# Shaping a nanobody against a head-to-tail stopper

The target is a head-to-tail stopper, a protein of the kind that sits between a bacteriophage's head and tail.

Target sequence: MDTLGGQRVAIVWDVPVLDGQGDPILDEYRKPQVTERVVWVDNCLFEVQSTAEDNQGITTTTTEQSWAFLPVIDGHIPAVDGSGVAAPVAVADIRSAHRIRHLGRDHSMVGDAVLEFDLDGREDHVFCICQRRVG

Starting nanobody: EVQLVESGGGVVQPGGSLRLSCAASGSISSIIIMYWYRQAAGIERELIATIRSSGGIHYVDSVKGRFTISRDNSENTMYLQMNSLRAEDTGLYYCAAIVRRSGIWDRYWGQGTLVTVSS

Co-folded model of the target and the binder:
């Protein structure tokens, strides 16, 4: 038996920067400026499952695929913001545009997060497949 | 605590088939994922196939189309059907399970079952 998990990850997504009227502020290319929203989740399991190399000409690209398991309580992932204030994330709000940050590295979600249940039928965790390109 | 017992390993010729079984017992209601690793001599363990309690299945590329993982929840047994076996499939095959209980993640291993593919 090996005890796993106890890891901390972040859920990361872009939010628009707003002016005093609640309107998006645009950059020099007339696109909305964004900033990162980051919330931290404890007691996760994050595990690398595979790496694959894709050779194109003289360059090599490595894709790392991982599993992420994030705990769920009452339809929410318990999380805190950068100030340590509770900032739970509703499972229903998670989108494929969210990223998982682990050990300072961002991983893109492959598809949507899946709410999974224990054998007693209670909500237990969110499972998602993540990937990161290296090189 | 969870106990895993593999069976079904043996010696086959290339192109042959084997079916591995992994029976789970003990505190099995907390199992969230079961999967197979294999280990050839002198090489690190290689994940082969997974099955989540929700029914999600994943295979590594080297076995796709040849191996099939399944689970019989009524008997708490996972199977690996291995077809079109090749010499490089030779190794010790382990089943594993991840359990989550009281916020704790634990992994259990079987003892392994040997598969030898030789002419």
């Amino acid at each position: 038996m090996d005890t796993l998990g106890g890891q901390r990850v972040a859920i990361v997504w872009d939010v628009p920067v707003l002016d005093g009227q609640g309107d998006p502020i645009l950059d020099e290319y007339r696109k909305p400026q964004v900033t990162e929203r980051v919330v931290w989740v404890d007691n996760c399991l994050f595990e690398v499952q595979s790496t694959a190399e894709d050779n194109q000409g003289i360059t090599t690209t490595t894709t790392e695929q991982s599993w992420a398991f994030l705990p769920v309580i009452d339809g929410h992932i318990p999380a805190v913001d950068g100030s340590g204030v509770a900032a739970p994330v509703a499972v229903a709000d998670i989108r494929s545009a969210h990223r998982i940050r682990h050990l300072g590295r961002d991983h893109s979600m492959v598809g949507d997060a899946v709410l999974e249940f224990d054998l007693d039928g209670r909500e237990d965790h969110v499972f998602c497949i993540c990937q990161r390109r290296v090189g | 605590e969870v106990q895993l017992v593999e069976s079904g390993g043996g010696v086959v010729q290339p192109g042959g088939s084997l079916r591995l079984s992994c029976a789970a017992s003990g505190s099995i209601s907390s199992i969230i994922i079961m999967y197979w690793y294999r280990q050839a001599a002198g090489i690190e363990r290689e994940l082969i196939a997974t099955i989540r309690s929700s029914g999600g299945i994943h295979y590594v590329d080297s076995v796709k189309g040849r191996f099939t993982i399944s689970r019989d929840n009524s008997e708490n047994t996972m199977y690996l059907q291995m077809n079109s076996l090749r010499a490089e499939d030779t190794g010790l095959y382990y089943c594993a399970a991840i359990v989550r209980r009281s916020g704790i993640w634990d992994r259990y291993w079987g003892q392994g079952t040997l598969v030898t593919v030789s002419s």

The site consists of strands and neighbouring loops. It includes the target's N-terminal stretch (M1 to G6), hydrophobic residues such as L45, W67 and F69, and acidic ones such as E47, E116 and D124. Numbering is sequential along each chain, not an antibody scheme.

All structures and binding effects here are computed rather than measured. Each design is compared with its parent, the best sequence so far, and its substitutions carry forward only where stated.

## S29Y + R107Y

S29Y + R107Y is predicted to weaken binding greatly. In the parent, CDR1's S29 only grazes target L119, while CDR3's R107 pairs backbones with target D2, rests on L4 and forms a salt bridge with E47. Tyrosine cannot supply that charge, a plausible cost, though the variant has no reliable pose to inspect.

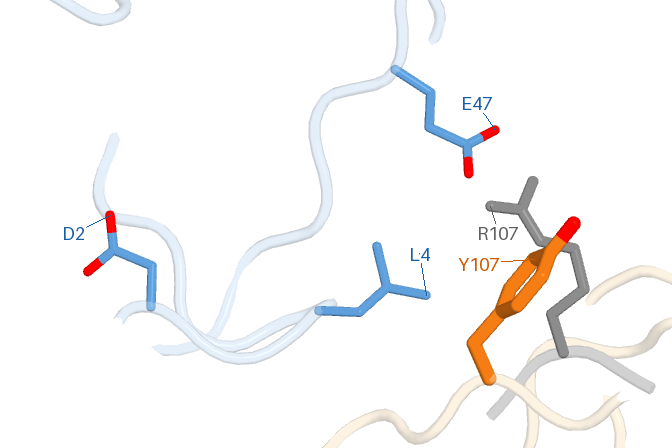
R107Y near target D2, L4 and E47, with the old side chain gray, the new one orange and target residues blue. These views use one predicted model apiece and draw its polar contacts as dashes; only those that persist from model to model count as bonds in the text.

## S30N + H58Y

With S30N + H58Y, predicted binding is about unchanged. CDR1 position 30 skims target L119 either way. In CDR2, Y58 turns a marginal contact with target Q65 into a hydrogen bond, perhaps offset by binder R100 losing its bond to the backbone of target D124.

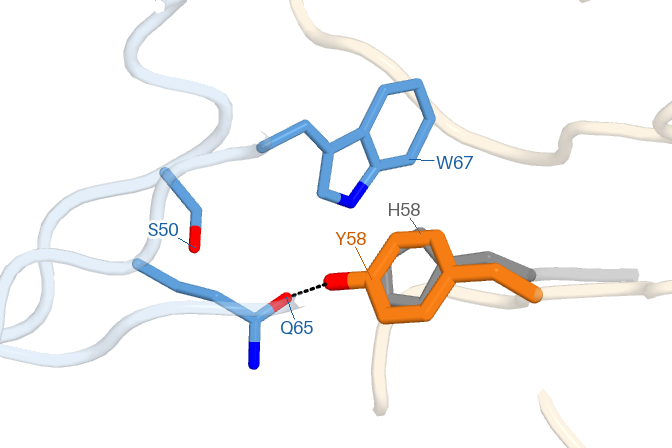
H58Y beside target S50, Q65 and W67.

## I28F + R100L

Predicted binding weakens with I28F + R100L. CDR1's I28 hardly reaches target L119, but CDR3's R100 holds target D124 through packing, a salt bridge and a hydrogen bond. Leucine's nonpolar side chain probably suits that acid poorly, although the new arrangement is uncertain.

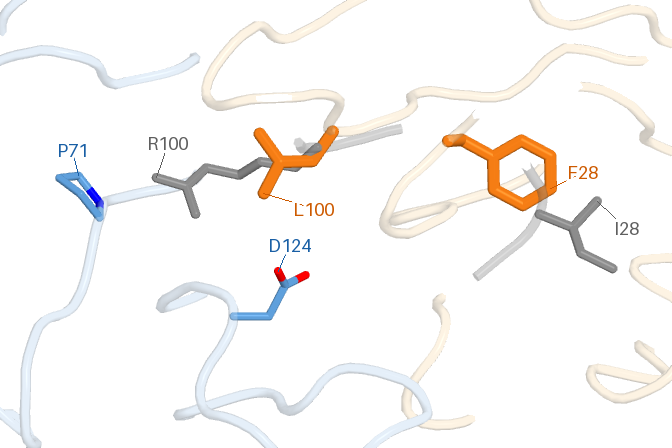
R100L and I28F with target P71 and D124.

## S29F + I33Y

S29F + I33Y makes little difference to predicted binding. Both CDR1 rings find partners: F29 lies against target L119, while Y33 keeps isoleucine's contact with target W67, adds L45 and F69, and hydrogen-bonds to E47. Binder I32, S54 and R100 each lose some packing, which may cancel the gains.

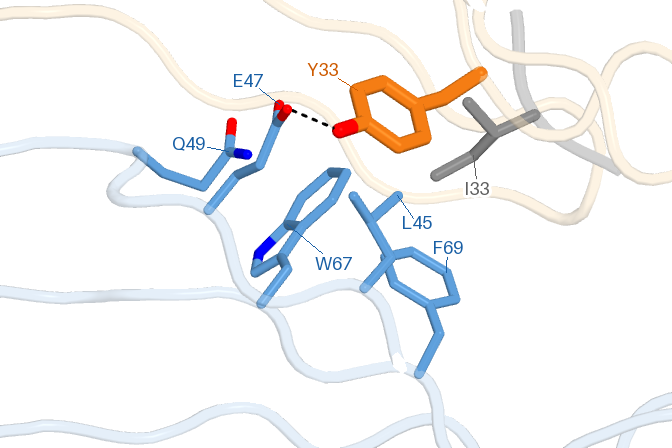
I33Y among target L45, E47, W67 and F69.

## R52F + R100D

A large drop in binding is predicted for R52F + R100D. The parent's arginines form salt bridges, CDR2's R52 with target E116 and R100 with target D124. The variant cannot be placed confidently, but removing both positive charges and adding a negative one likely clashes with this acidic patch.

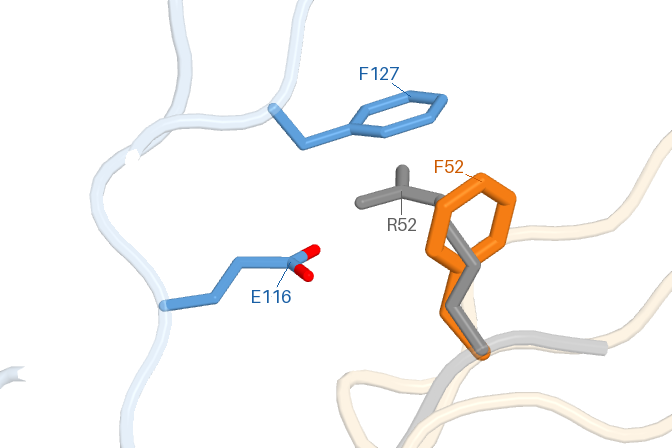
R52F overlaid on the parent's pose, near target E116 and F127.

## D106T + Y108R

D106T + Y108R leaves predicted binding roughly level. In CDR3, T106 gives up aspartate's hydrogen bond to target T3 but keeps touching M1 and adds D2. Binder position 108 leans on target M1 as either tyrosine or arginine, suggesting some tolerance here.

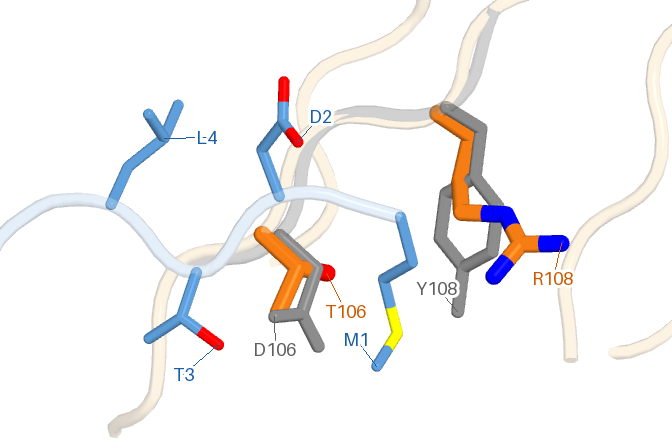
D106T and Y108R along target M1 to L4.

## R100G + R107W

R100G + R107W is predicted to weaken binding sharply. Neither replacement can keep its arginine's salt bridge, to target D124 and E47 respectively, and glycine may also loosen CDR3. With no dependable pose, these explanations remain inferences.

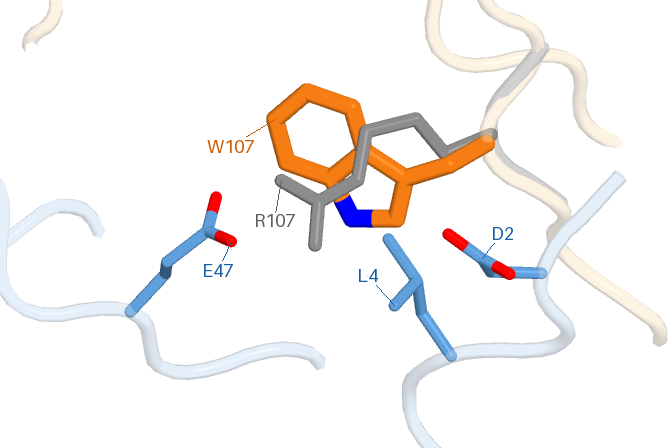
R107W overlaid on the parent's pose, near target D2, L4 and E47.

## I98L + D106Y

I98L + D106Y is predicted to strengthen binding, and becomes the parent. At the base of CDR3, position 98 shifts from target L4 to the hydrophobic pair L45 and F69. Y106 stays on target M1 and trades a hydrogen bond to T3 for packing. Better nonpolar fit at either position could explain the gain, even though binder I32 and S54 lose some packing.

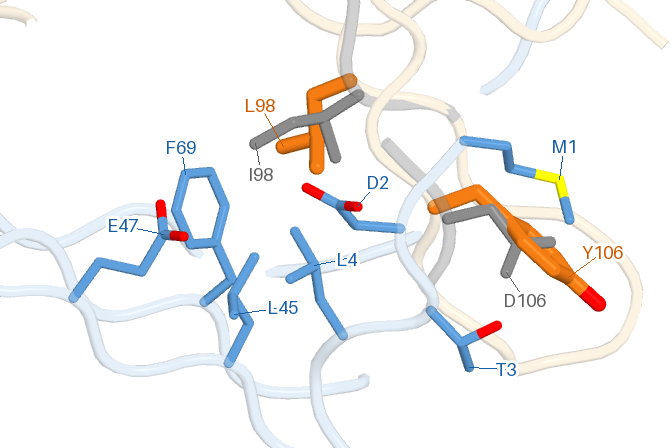
D106Y and I98L with target M1, T3, L4, L45 and F69.

## I31M + R100H

Predicted binding strengthens with I31M + R100H, and both substitutions carry forward. CDR1's M31 reaches target L119, where isoleucine had no stable contact. H100 gives up the salt bridge yet hydrogen-bonds to and lies against target D124, so that bridge appears dispensable.

Elsewhere, binder I32 gains contact with target D124 and binder S53 bonds to the backbone of target F117, while binder S29 and W105 shed some packing. Neither substitution can be credited alone.

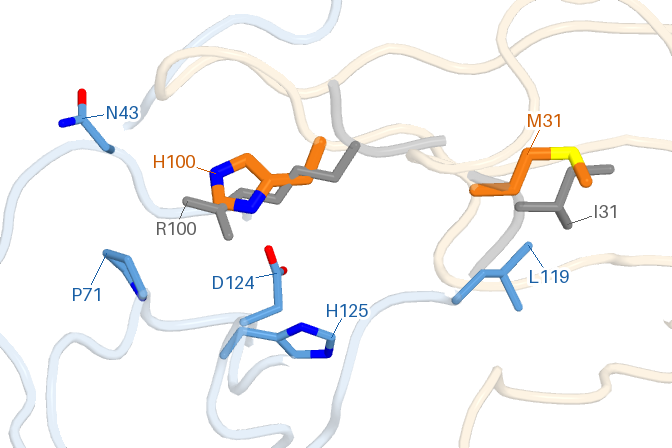
R100H and I31M with target L119, D124 and H125.

## M31I + W105K

For M31I + W105K, the prediction is much weaker binding. CDR3's W105 normally nestles among target L4, L45, F69 and H125, pairs backbones with L4 and G5, and hydrogen-bonds to N43's backbone. Charged lysine seems ill suited to that largely hydrophobic pocket. Reverting binder M31 may also cost its contact with target L119, but no trustworthy pose emerges.

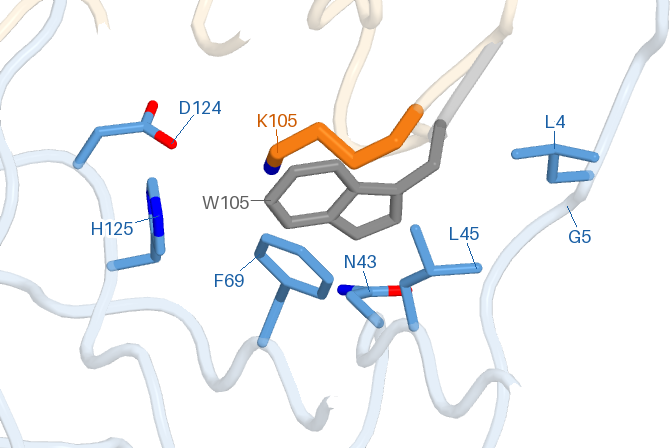
W105K overlaid on the parent's pose, among target L4, N43, L45, F69 and H125.

## I32K + R107N

I32K + R107N is expected to weaken binding severely. CDR1's I32 sits against target D118, D124 and H125, acidic company that might seem to invite lysine. However, R107N removes the charge that pairs with target E47. The variant's placement is unresolved, and either change could be responsible.

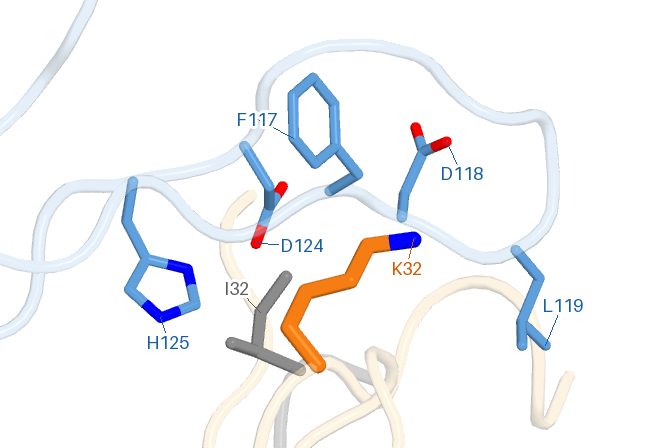
I32K near target D118, D124 and H125.

## I32V + I104S

Stronger binding is predicted for I32V + I104S, making it the new parent. The smaller V32 keeps target D124 and H125 but lets go of D118. In CDR3, S104 retains the contact with target G5 and adds a hydrogen bond to its backbone. That bond is a plausible benefit, though valine may contribute too.

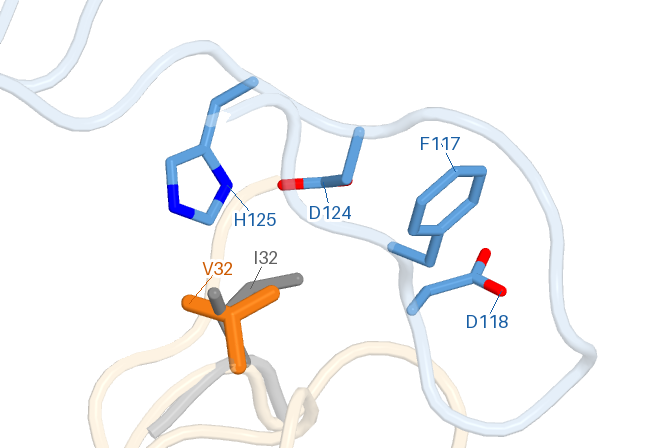
I32V beside target F117, D118, D124 and H125.

## H100R + W105Y

H100R + W105Y weakens predicted binding. R100 only brushes target P71 and D124, losing histidine's hydrogen bond. Y105 still meets target L4, L45 and F69, but loses H125 and the bonds to N43 and G5. A single ring may be too small to span the pocket.

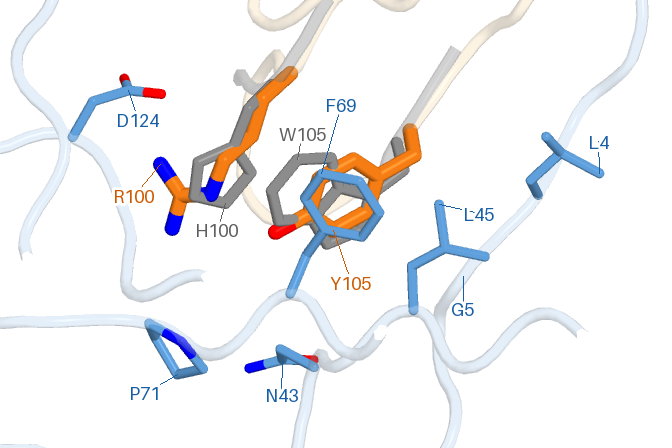
W105Y and H100R with target L4, L45, F69, P71 and D124.

## T50F + W105Q

Modelled binding falls steeply with T50F + W105Q. CDR2's small T50 rests on target W67, where phenylalanine may be crowded. Glutamine at binder position 105 can form hydrogen bonds but lacks tryptophan's broad hydrophobic face. No convincing pose is available to check either idea.

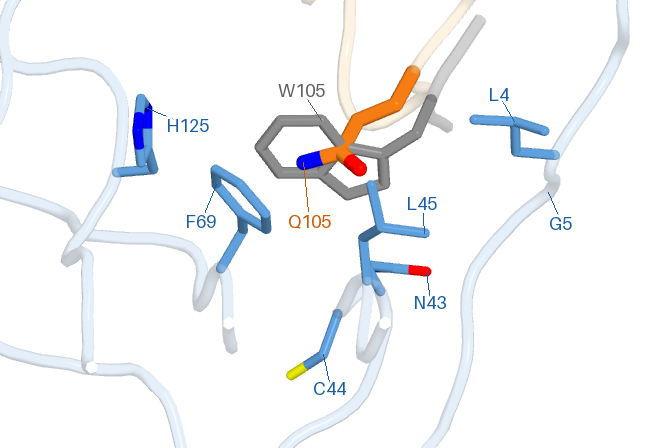
W105Q overlaid on the parent's pose, among target L4, N43, L45 and F69.

## H100R + W105F

H100R + W105F is predicted to weaken binding. This time R100 does lie against target D124 and bond to its backbone. Like tyrosine, F105 keeps target L4, L45 and F69 but loses H125, N43 and G5. The repeated losses point toward tryptophan's size and ring NH, although both designs also carry H100R.

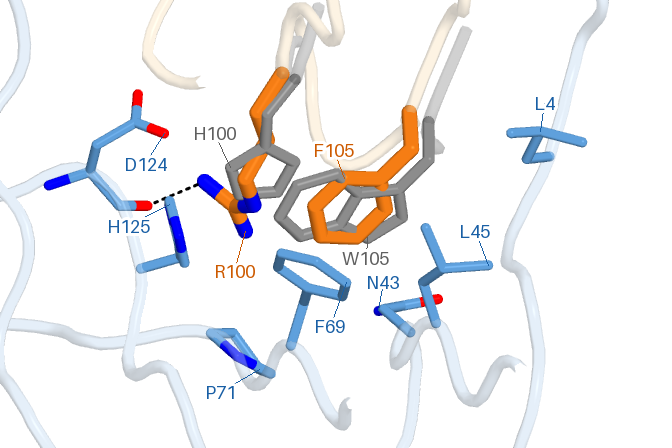
W105F and H100R with target L4, N43, F69, D124 and H125.

## T50W + G103H

T50W + G103H brings a large predicted loss of binding. W50 still contacts target W67, and CDR3's H103 settles against target N43, which glycine scarcely reached. Binder framework residue R71 loses its contact with target L119, but these changes do not readily explain so large a drop.

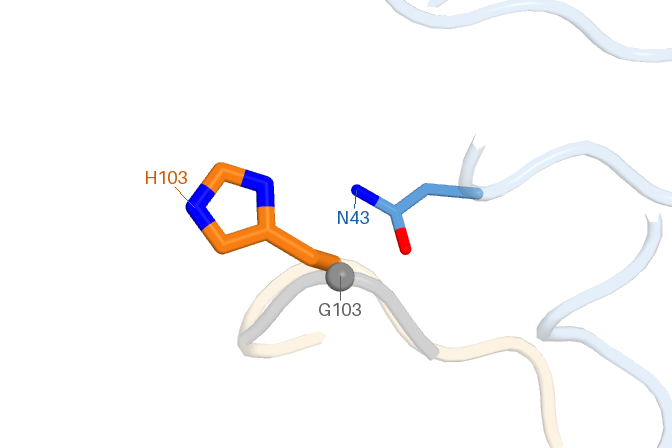
G103H next to target N43.

## The resulting nanobody

The best design carries I31M + I32V + I98L + R100H + I104S + D106Y. It is predicted to bind much more strongly than the starting nanobody, with moderate confidence in the modelled interface.

Final sequence: EVQLVESGGGVVQPGGSLRLSCAASGSISSMVIMYWYRQAAGIERELIATIRSSGGIHYVDSVKGRFTISRDNSENTMYLQMNSLRAEDTGLYYCAALVHRSGSWYRYWGQGTLVTVSS

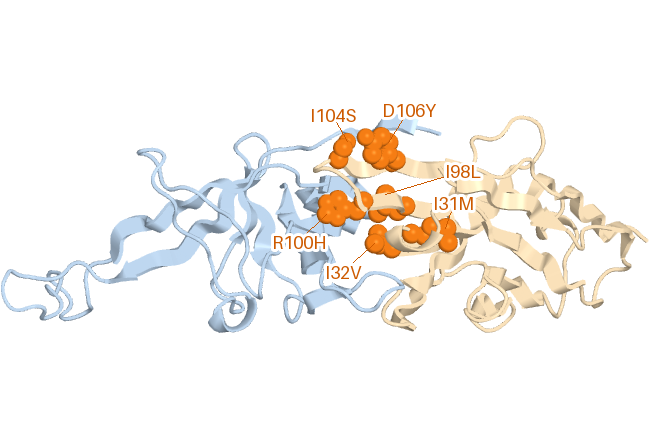
The final complex, with the target pale blue, the binder pale orange and side chains that differ from the start as orange spheres.

## What this target wants from a binder

The predictions favor a CDR3 that pairs backbones with the target's N-terminal strand and sets W105 among target L4, L45, F69 and H125. Around that tryptophan, they favor leucine at 98 for hydrophobic packing, tyrosine at 106 against target M1 and T3, and a hydrogen-bonding serine at 104. In CDR1, they favor methionine at 31 and a compact valine at 32. All these substitutions arrive in pairs, so their individual worth is unknown.

The target's acids appear to want complementary partners: binder R52 for target E116, binder R107 for target E47, and a hydrogen-bonding side chain such as histidine at binder position 100 for target D124.

The paired results argue against replacing W105, even with another aromatic, removing R52 or R107, putting leucine, aspartate or glycine at 100, or placing a bulky ring at 50. Extra contacts alone do not reliably strengthen predicted binding.